The target is the universal stress protein of a Tissierellia bacterium.

Target sequence: MKKLLVPVDGSECSWKAVKTARLFAEAVPAEITVVYVIPDLSMYHAYGRDHTYEKNLYDASRYRAQGILDEAQKLFSDYDAGNVHYITKSGEPAAAIVECAKDNEMDTIVIGSRGMGRMARLLIGSVSSKVVSHAPCSVMVVR

Starting minibinder sequence: HSNLTPAEKKRIANLRKLLGIIEGAIADFKERLKKGKDPERLRKFISQLEEIYKAYKKMLDEVLQ

This is the structural model for those sequences.
Amino acid sequence: MKKLLVPVDGSECSWKAVKTARLFAEAVPAEITVVYVIPDLSMYHAYGRDHTYEKNLYDASRYRAQGILDEAQKLFSDYDAGNVHYITKSGEPAAAIVECAKDNEMDTIVIGSRGMGRMARLLIGSVSSKVVSHAPCSVMVVR
Amino acid sequence: HSNLTPAEKKRIANLRKLLGIIEGAIADFKERLKKGKDPERLRKFISQLEEIYKAYKKMLDEVLQ
């Protein structure tokens, strides 16, 4: 049984990665884990004088995570629920993805080539580039 | 330019990272707003995040001077 890790961030490339991973899991026995990495916002604590800003950033971050994972769940609505899992991690996205793949002994990371808010001219984004460079397993980059 | 201290360079990098996180959240919420999901809450979050973005962008601009 293959174990696929699919990082998502709400971008079209990340949804293409989810759909690609599903196609593989329909063709061969596989288990899919969808991960959203919540950015570590603790650094703004050093710069913020307004507790309201910190609260609003946190609330927005939680809402974003919920919405992204809800959207991923819709892409699996007609799929065997026992073969797909949804998790969040906190930290630097590339490092958290690599650590997650290592800790859960993932066979393959399926990741979009670009993230949210990226210029279309870039072939590969910084998160996916770092994941390719540091992953403990095979990485499939989806365009 | 080349007269930035290591502490100033780290502060700039951290502010840019934070602005990138905020920008990504705004982009995601604007996309969902186009899909009509939860428009009042999304507009509120976008407004709050844009205000926060401007405050930290101003801080970054001051460090770069």

All structures and binding outcomes described here are computed predictions rather than measurements.

## Candidate 1: R11K/I21L/A25K

Predicted affinity following R11K/I21L/A25K turns out far lower than that of the starting design. In the binder's first helix, Arg11 originally rests on target Tyr47, Ile21 lies against target Pro39 and Leu41, and Ala25 grazes target Arg64. The variant cannot be placed reliably on the target. Repulsion between the new Lys25 and that arginine is one possible cause, although the replacements are not tested separately.

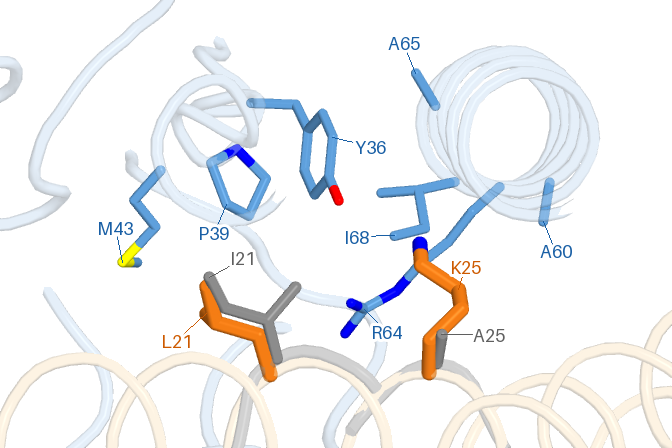
I21L and A25K overlaid on the earlier pose near target Pro39 and Arg64, with old side chains gray, new ones orange and target residues blue. These views use one predicted model apiece and draw its polar contacts as dashes; the text goes by what most predictions agree on, which may be fewer bonds.

## Candidate 2: G24Q

For the G24Q variant, we would expect much weaker binding than for the starting design. Binder Gly24 only brushes target Arg64 and Met116, and with glutamine no dependable binding arrangement emerges. A polar amide may be a poor neighbor for the methionine's hydrophobic side chain. The starting design is retained.

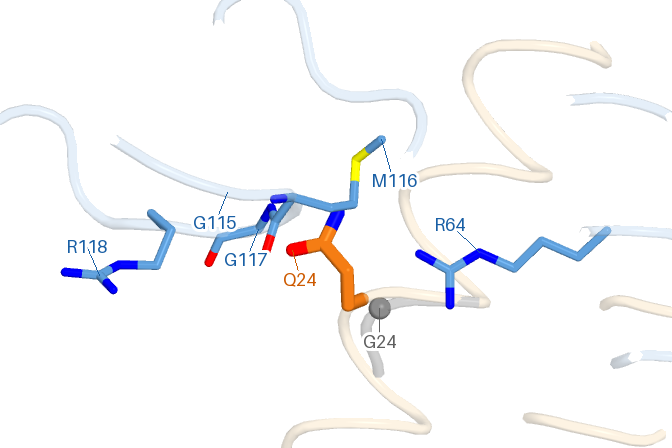
G24Q superimposed on the earlier pose, beside target Arg64, Met116 and Arg118.

## Candidate 3: R11K/Q48D

The prediction for R11K/Q48D is that binding goes up. Binder Lys11 lies against target Tyr47 as the arginine did, preserving a long, positively charged side chain beside the ring. In the second helix, Asp48 takes over the glutamine's contact with target Asn56. These unchanged partners do not explain the gain. Both replacements are carried forward in the best design so far.

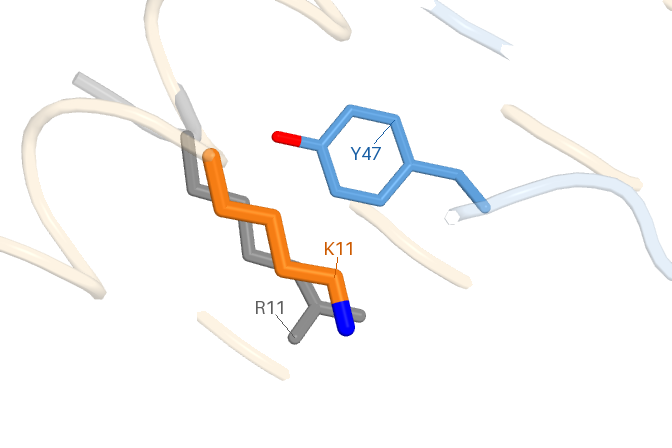
R11K beside target Tyr47.

## Candidate 4: Y56W

If Y56W is made, binding is likely to be poorer. Binder Tyr56 sits against target Tyr47 and Gly48, whereas tryptophan meets target Leu57 instead. The larger ring seems to settle in a different place, where its new contact does not repay those given up. Tyrosine stays.

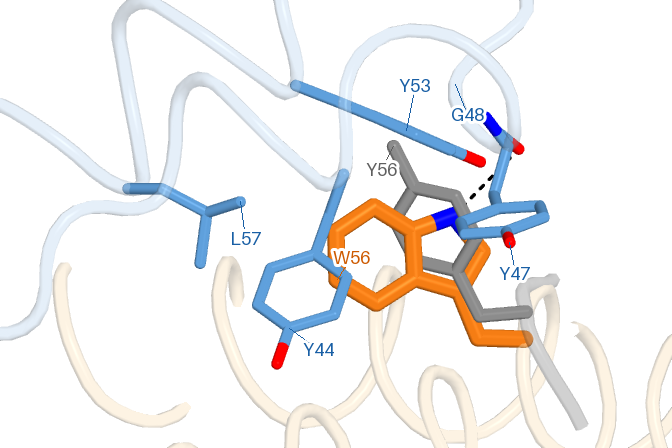
Y56W among target Tyr44, Tyr47, Gly48, Tyr53 and Leu57.

## Candidate 5: G24I

Taken on its own, G24I is predicted to favor binding. Where glycine hardly reached the target, binder Ile24 now packs against target Met116. The contrast with glutamine suggests that the site has room for a side chain and rewards a nonpolar one that can cover the methionine. Ile24 joins the best design so far.

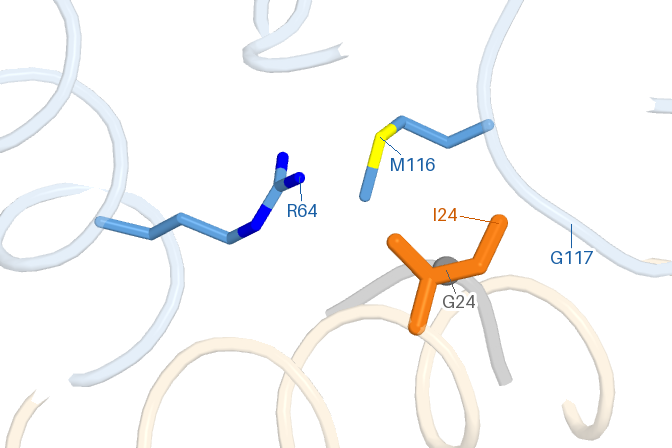
G24I with target Arg64, Met116 and Gly117.

## Candidate 6: D28W/L42S/L49Y

Swapping in D28W/L42S/L49Y is expected to leave a far weaker binder. Beforehand, binder Asp28 forms a salt bridge with target Arg64, Leu42 leans on target Tyr63, and Leu49 covers target Ala60. No trustworthy complex is obtained afterward, and the set is dropped. Serine may strip away hydrophobic packing and tyrosine may crowd the alanine, but the individual effects cannot be separated here.

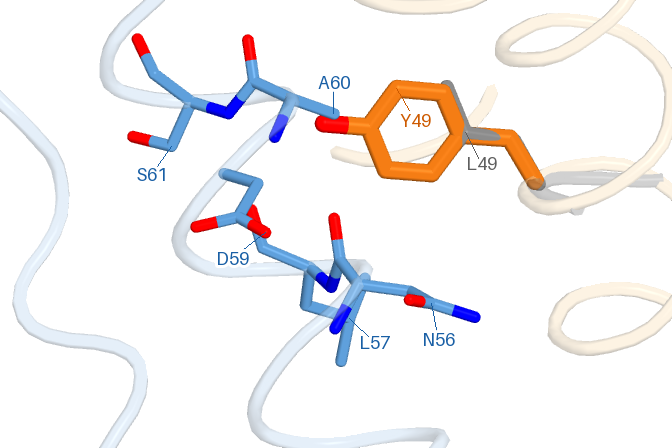
L49Y laid over the earlier pose, near target Asn56, Leu57 and Ala60.

## Candidate 7: L42N

Computed affinity after L42N comes out lower than that of the best design so far. Binder Leu42 packs against target Tyr63, which asparagine scarcely reaches. A small polar amide probably makes a poor substitute for leucine's hydrocarbon surface against an aromatic ring, and Leu42 is kept.

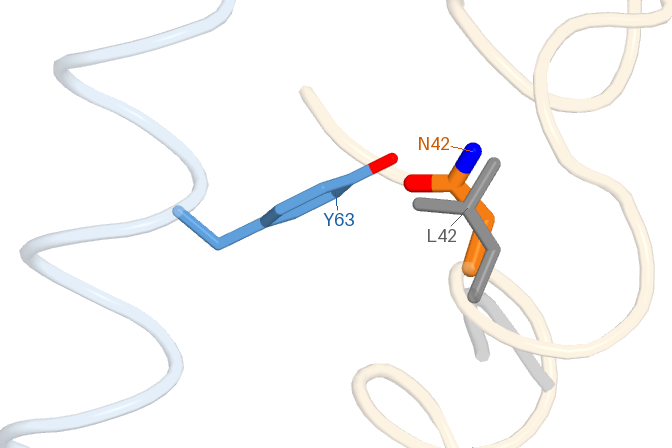
L42N next to target Tyr63.

## Candidate 8: D38E

The D38E variant is expected to bind on par with the best design so far. Asp38, in the loop between the binder's helices, forms a hydrogen bond with target Tyr63. The longer glutamate preserves this bond and adds packing on the same residue, with no evident benefit. Either carboxylate seems to serve, and Asp38 remains.

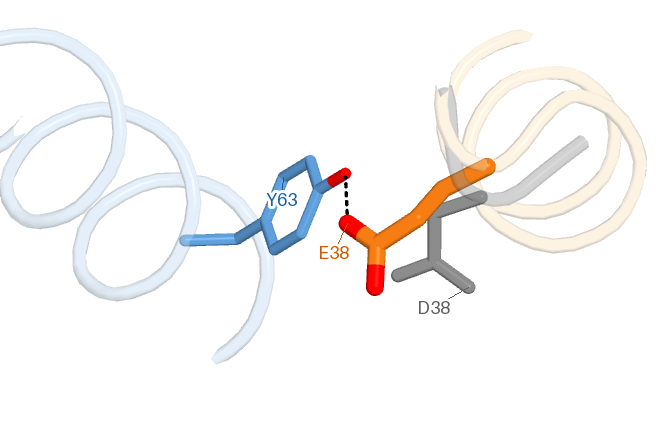
D38E alongside target Tyr63.

## Candidate 9: F45A/D48Q

For F45A/D48Q, predicted binding is sharply down. Binder Phe45 spans target Asp59, Ala60 and Tyr63, while alanine holds no lasting contact. Gln48 only skims target Asn56, and binder Arg32 now comes near the similarly charged target Arg64. Losing the phenyl ring is plausibly the main cost, though this candidate also reverses part of an earlier favorable pair. Neither replacement is kept.

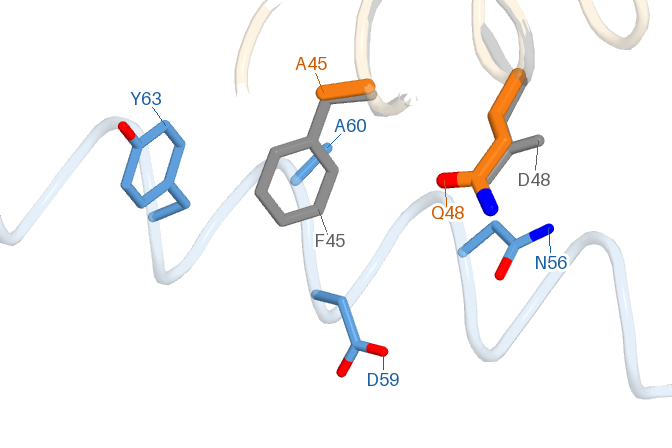
F45A and D48Q with target Asn56, Asp59, Ala60 and Tyr63.

## Candidate 10: N14W/F45V/E51I

With N14W/F45V/E51I, binding is likely to be much poorer. In the best design so far, binder Asn14 touches target Tyr44 and Tyr47 and hydrogen-bonds to the latter, Phe45 covers the patch around target Ala60, and Glu51 rests on target Tyr53. The variant has no credible placement and is set aside. Bulk at position 14 and the missing ring at position 45 could both contribute.

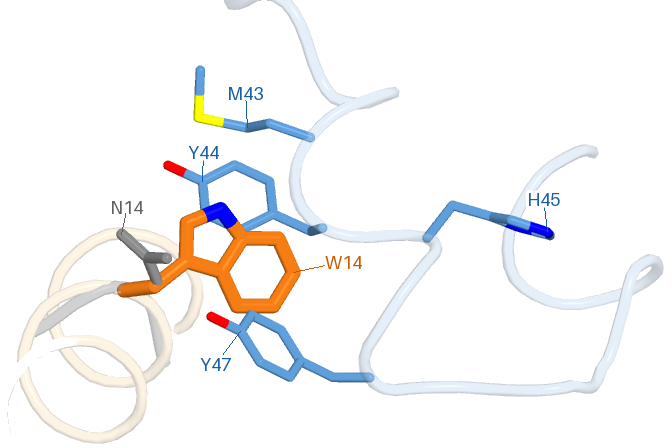
N14W overlaid on the earlier pose, by target Met43, Tyr44, His45 and Tyr47.

## Candidate 11: L42F

By itself, L42F appears to disfavor binding in the model. Binder Phe42 still contacts target Tyr63, but the hydrogen bond from binder Asp38 to that tyrosine disappears, perhaps because the ring disturbs the local geometry. Together with the asparagine result, this suggests that both size and hydrophobicity matter here. Leucine is retained.

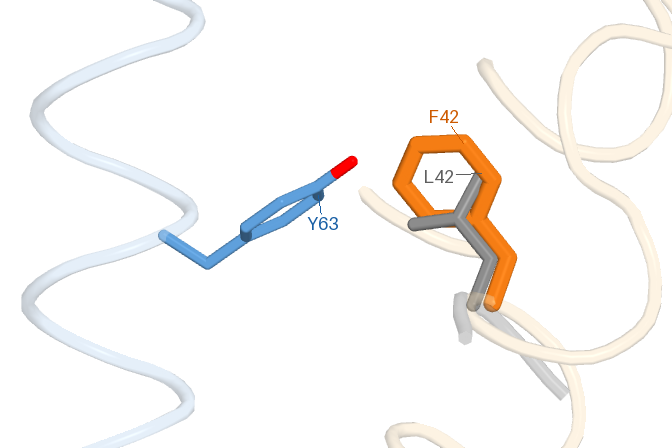
L42F beside target Tyr63.

## Candidate 12: L18H/Y56I

Introducing L18H/Y56I is predicted to give a weaker binder. Binder Leu18 lies on target Tyr44, whereas histidine turns to target Met43 and Tyr47; Ile56 maintains the contact with Tyr47. Nearby, binder Lys11 loses its packing on that tyrosine, and binder Asn14 loses both its hydrogen bond to it and its contact with Tyr44. The more polar histidine may unsettle this stretch of helix, although its effect is not isolated. Both replacements are discarded.

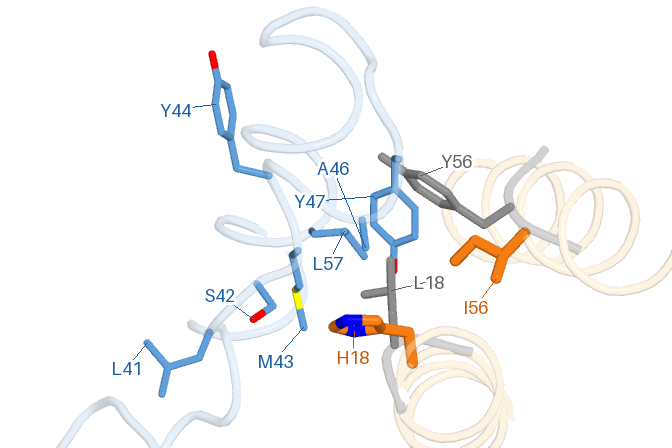
L18H and Y56I near target Met43, Tyr44, Tyr47 and Leu57.

## Candidate 13: K11E/E23D/R41Q

Modelled affinity following K11E/E23D/R41Q is lower. Binder Glu11 still rests on target Tyr47 despite the reversed charge. Shortening Glu23 to aspartate removes a salt bridge with target Arg118, and Gln41 retains little of the arginine's contact with target Tyr63. Insufficient reach at these last two positions is a reasonable explanation, and none of the replacements is adopted.

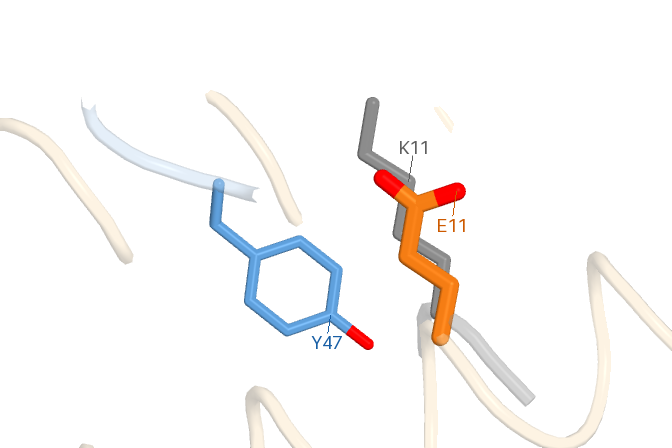
K11E next to target Tyr47.

## Candidate 14: K37I/E51A/Y56L

For K37I/E51A/Y56L, we would expect binding far weaker than that of the best design so far. Before the change, binder Lys37 lies near the like charge of target Lys74, Glu51 contacts target Tyr53, and Tyr56 contacts target Tyr47. Removing a repulsion might seem helpful, yet the variant finds no convincing position on the target. The cause remains unresolved, and the set is dropped.

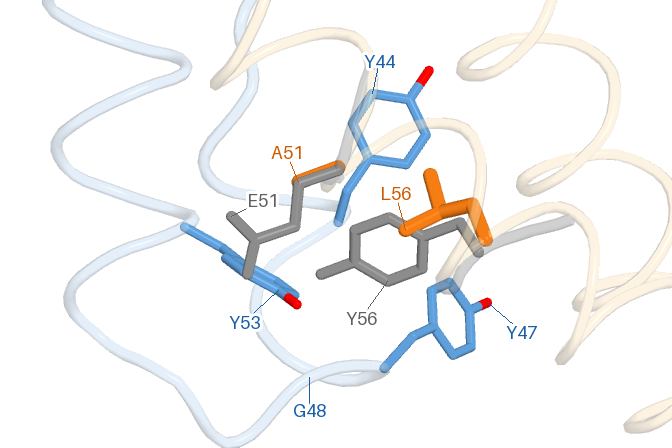
Y56L and E51A superimposed on the earlier pose, with target Tyr44, Tyr47 and Tyr53.

## Candidate 15: D28W

The prediction for D28W is that binding stays about level. Binder Trp28 exchanges the salt bridge to target Arg64 for packing across target Tyr63, Arg64, Gly67 and Ile68. Meanwhile, binder Phe29 and Arg32 lose contact with target Arg64 and Gly67, respectively. Gains and losses apparently cancel, so Asp28 stays. The large loss in candidate 6 therefore probably involved L42S, L49Y or both.

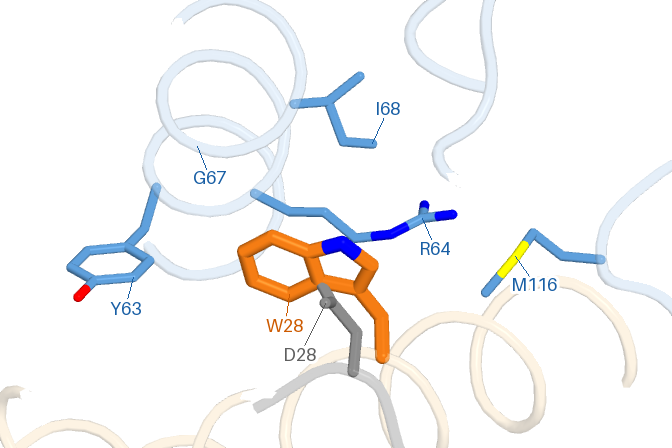
D28W among target Tyr63, Arg64, Gly67, Ile68 and Met116.

## Candidate 16: A25W

If A25W is made, binding is likely to be better. Binder Ala25 hardly meets target Arg64, but tryptophan reaches target Pro39, Leu41, Ala60, Ser61 and Arg64. Binder Ile21 gives up its contact with that leucine, while Asp38 gains packing on target Tyr63. The indole seems to fill a partly hydrophobic hollow that alanine left empty, which also argues against lysine's size as the difficulty in candidate 1. Trp25 is carried forward.

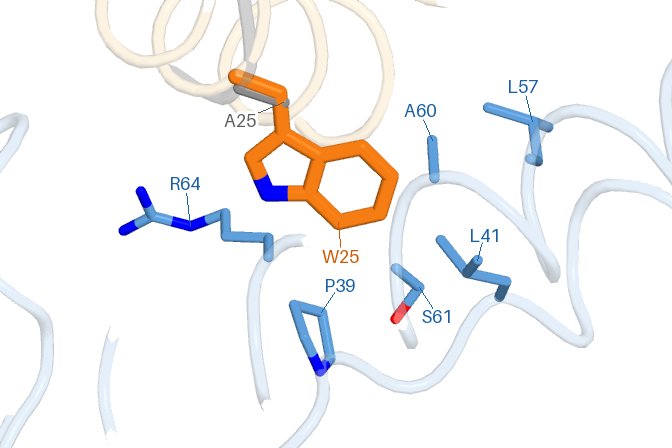
A25W with target Pro39, Leu41, Leu57, Ala60, Ser61 and Arg64.

## Candidate 17: R32E/D48L/Y56W

Taken as a set, R32E/D48L/Y56W is predicted to disfavor binding. Binder Glu32 loses the arginine's contact with target Gly67, and Leu48 stays on target Asn56. Tyr56, by now only loosely engaged, becomes a tryptophan lying against target Tyr44 and Leu57. Binder Leu18 gains contact with target Met43 and Tyr47, but binder Ile22 and Ala55 part from target Leu57 and Tyr53, respectively. Tryptophan, already unfavorable alone, may displace its neighbors. The best design so far is unchanged.

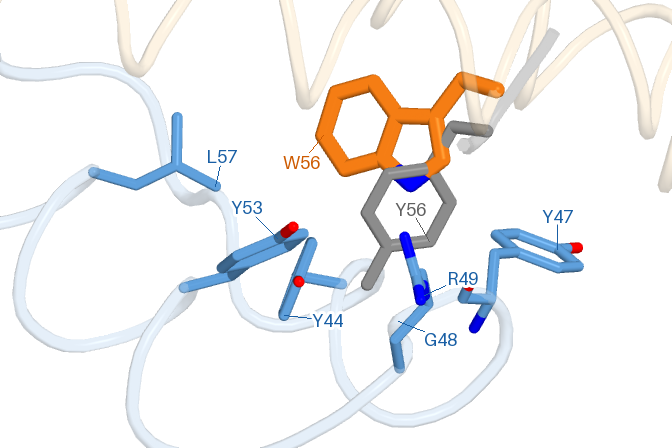
Y56W near target Tyr44, Tyr47, Tyr53 and Leu57.

## Candidate 18: E51K/M59S

Swapping in E51K/M59S is expected to leave a roughly equal binder. Binder Lys51 keeps only a glancing contact with target Tyr53, where glutamate packed. Ser59 just reaches target Tyr47, whereas methionine lay against both that residue and target Arg49. The lost packing seems to contribute little, suggesting tolerant positions, but neither replacement is adopted.

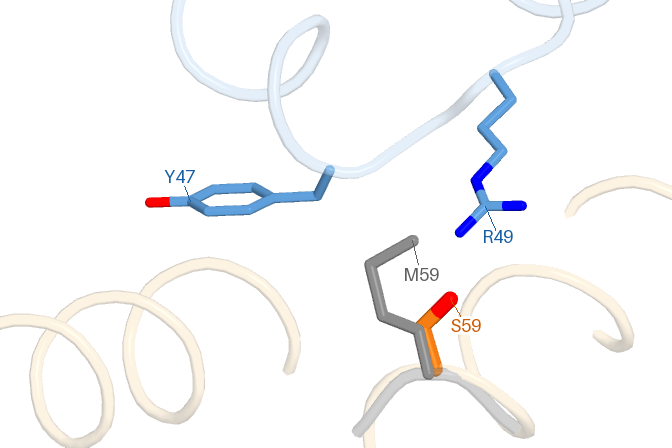
M59S beside target Tyr47 and Arg49.

## Candidate 19: E51P/Y56L/M59Q

Predicted affinity following E51P/Y56L/M59Q turns out higher. Binder Pro51 preserves the contact with target Tyr53, Leu56 settles on target Tyr44 in place of the loosely held tyrosine, and Gln59 trades methionine's packing for a hydrogen bond to the backbone of target Tyr47. Binder Lys17 and Leu18 gain contact with target Met43, and Ile21 regains target Leu41. In exchange, binder Phe29, Arg32 and Ala55 leave target Ala60, Gly67 and Tyr53, respectively.

A compact leucine and the new hydrogen bond may seat this end of the binder more closely, despite proline's tendency to strain helices. No single replacement can be credited, particularly since Y56L also occurs in the unfavorable candidate 14. All three are kept.

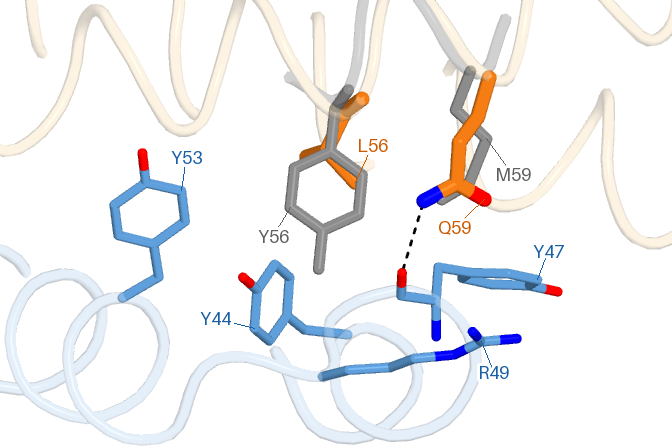
Y56L and M59Q with target Tyr44, Tyr47, Arg49 and Tyr53.

## The final design and the target's preferences

The best design overall is candidate 19, which carries R11K/G24I/A25W/Q48D/E51P/Y56L/M59Q. Its interface is modelled with confidence, and it is predicted to bind far better than the starting design.

Final sequence: HSNLTPAEKKKIANLRKLLGIIEIWIADFKERLKKGKDPERLRKFISDLEPIYKALKKQLDEVLQ

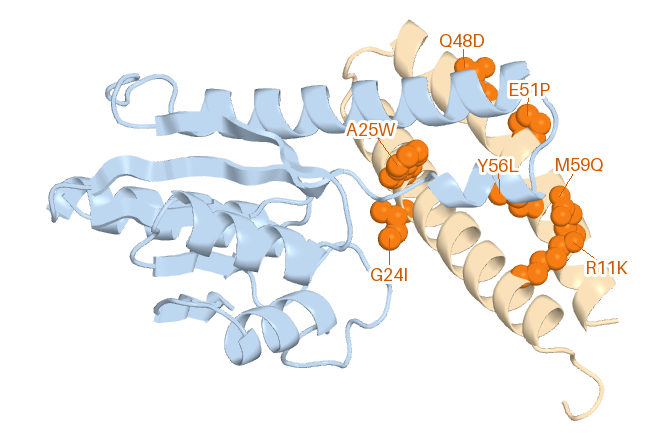
The whole final complex, with the target pale blue, the binder pale orange and side chains that differ from the start shown as orange spheres.

The predictions favor nonpolar bulk in the middle of the binder's first helix: isoleucine at 24 against target Met116, and tryptophan at 25 between target Pro39, Leu41 and Arg64. Each is supported by a single replacement. Around target Ala60 and Tyr63, they favor leucine at binder position 42 and, on evidence from combined replacements, retaining Phe45, Leu49 and Arg41. Either acidic residue supplies the hydrogen bond from position 38, and position 28 accepts a salt bridge or aromatic packing.

Near target Tyr44 and Tyr47, the favored arrangement combines binder Lys11, a hydrogen-bonding Asn14 and a hydrophobic Leu18 with Leu56 and Gln59, the last two supported only together with Pro51. The predictions argue against glutamine at 24, asparagine or phenylalanine at 42, and tryptophan at 56. Less directly, they also discourage a positive charge at 25 and a small side chain in place of the aromatic ring at 45.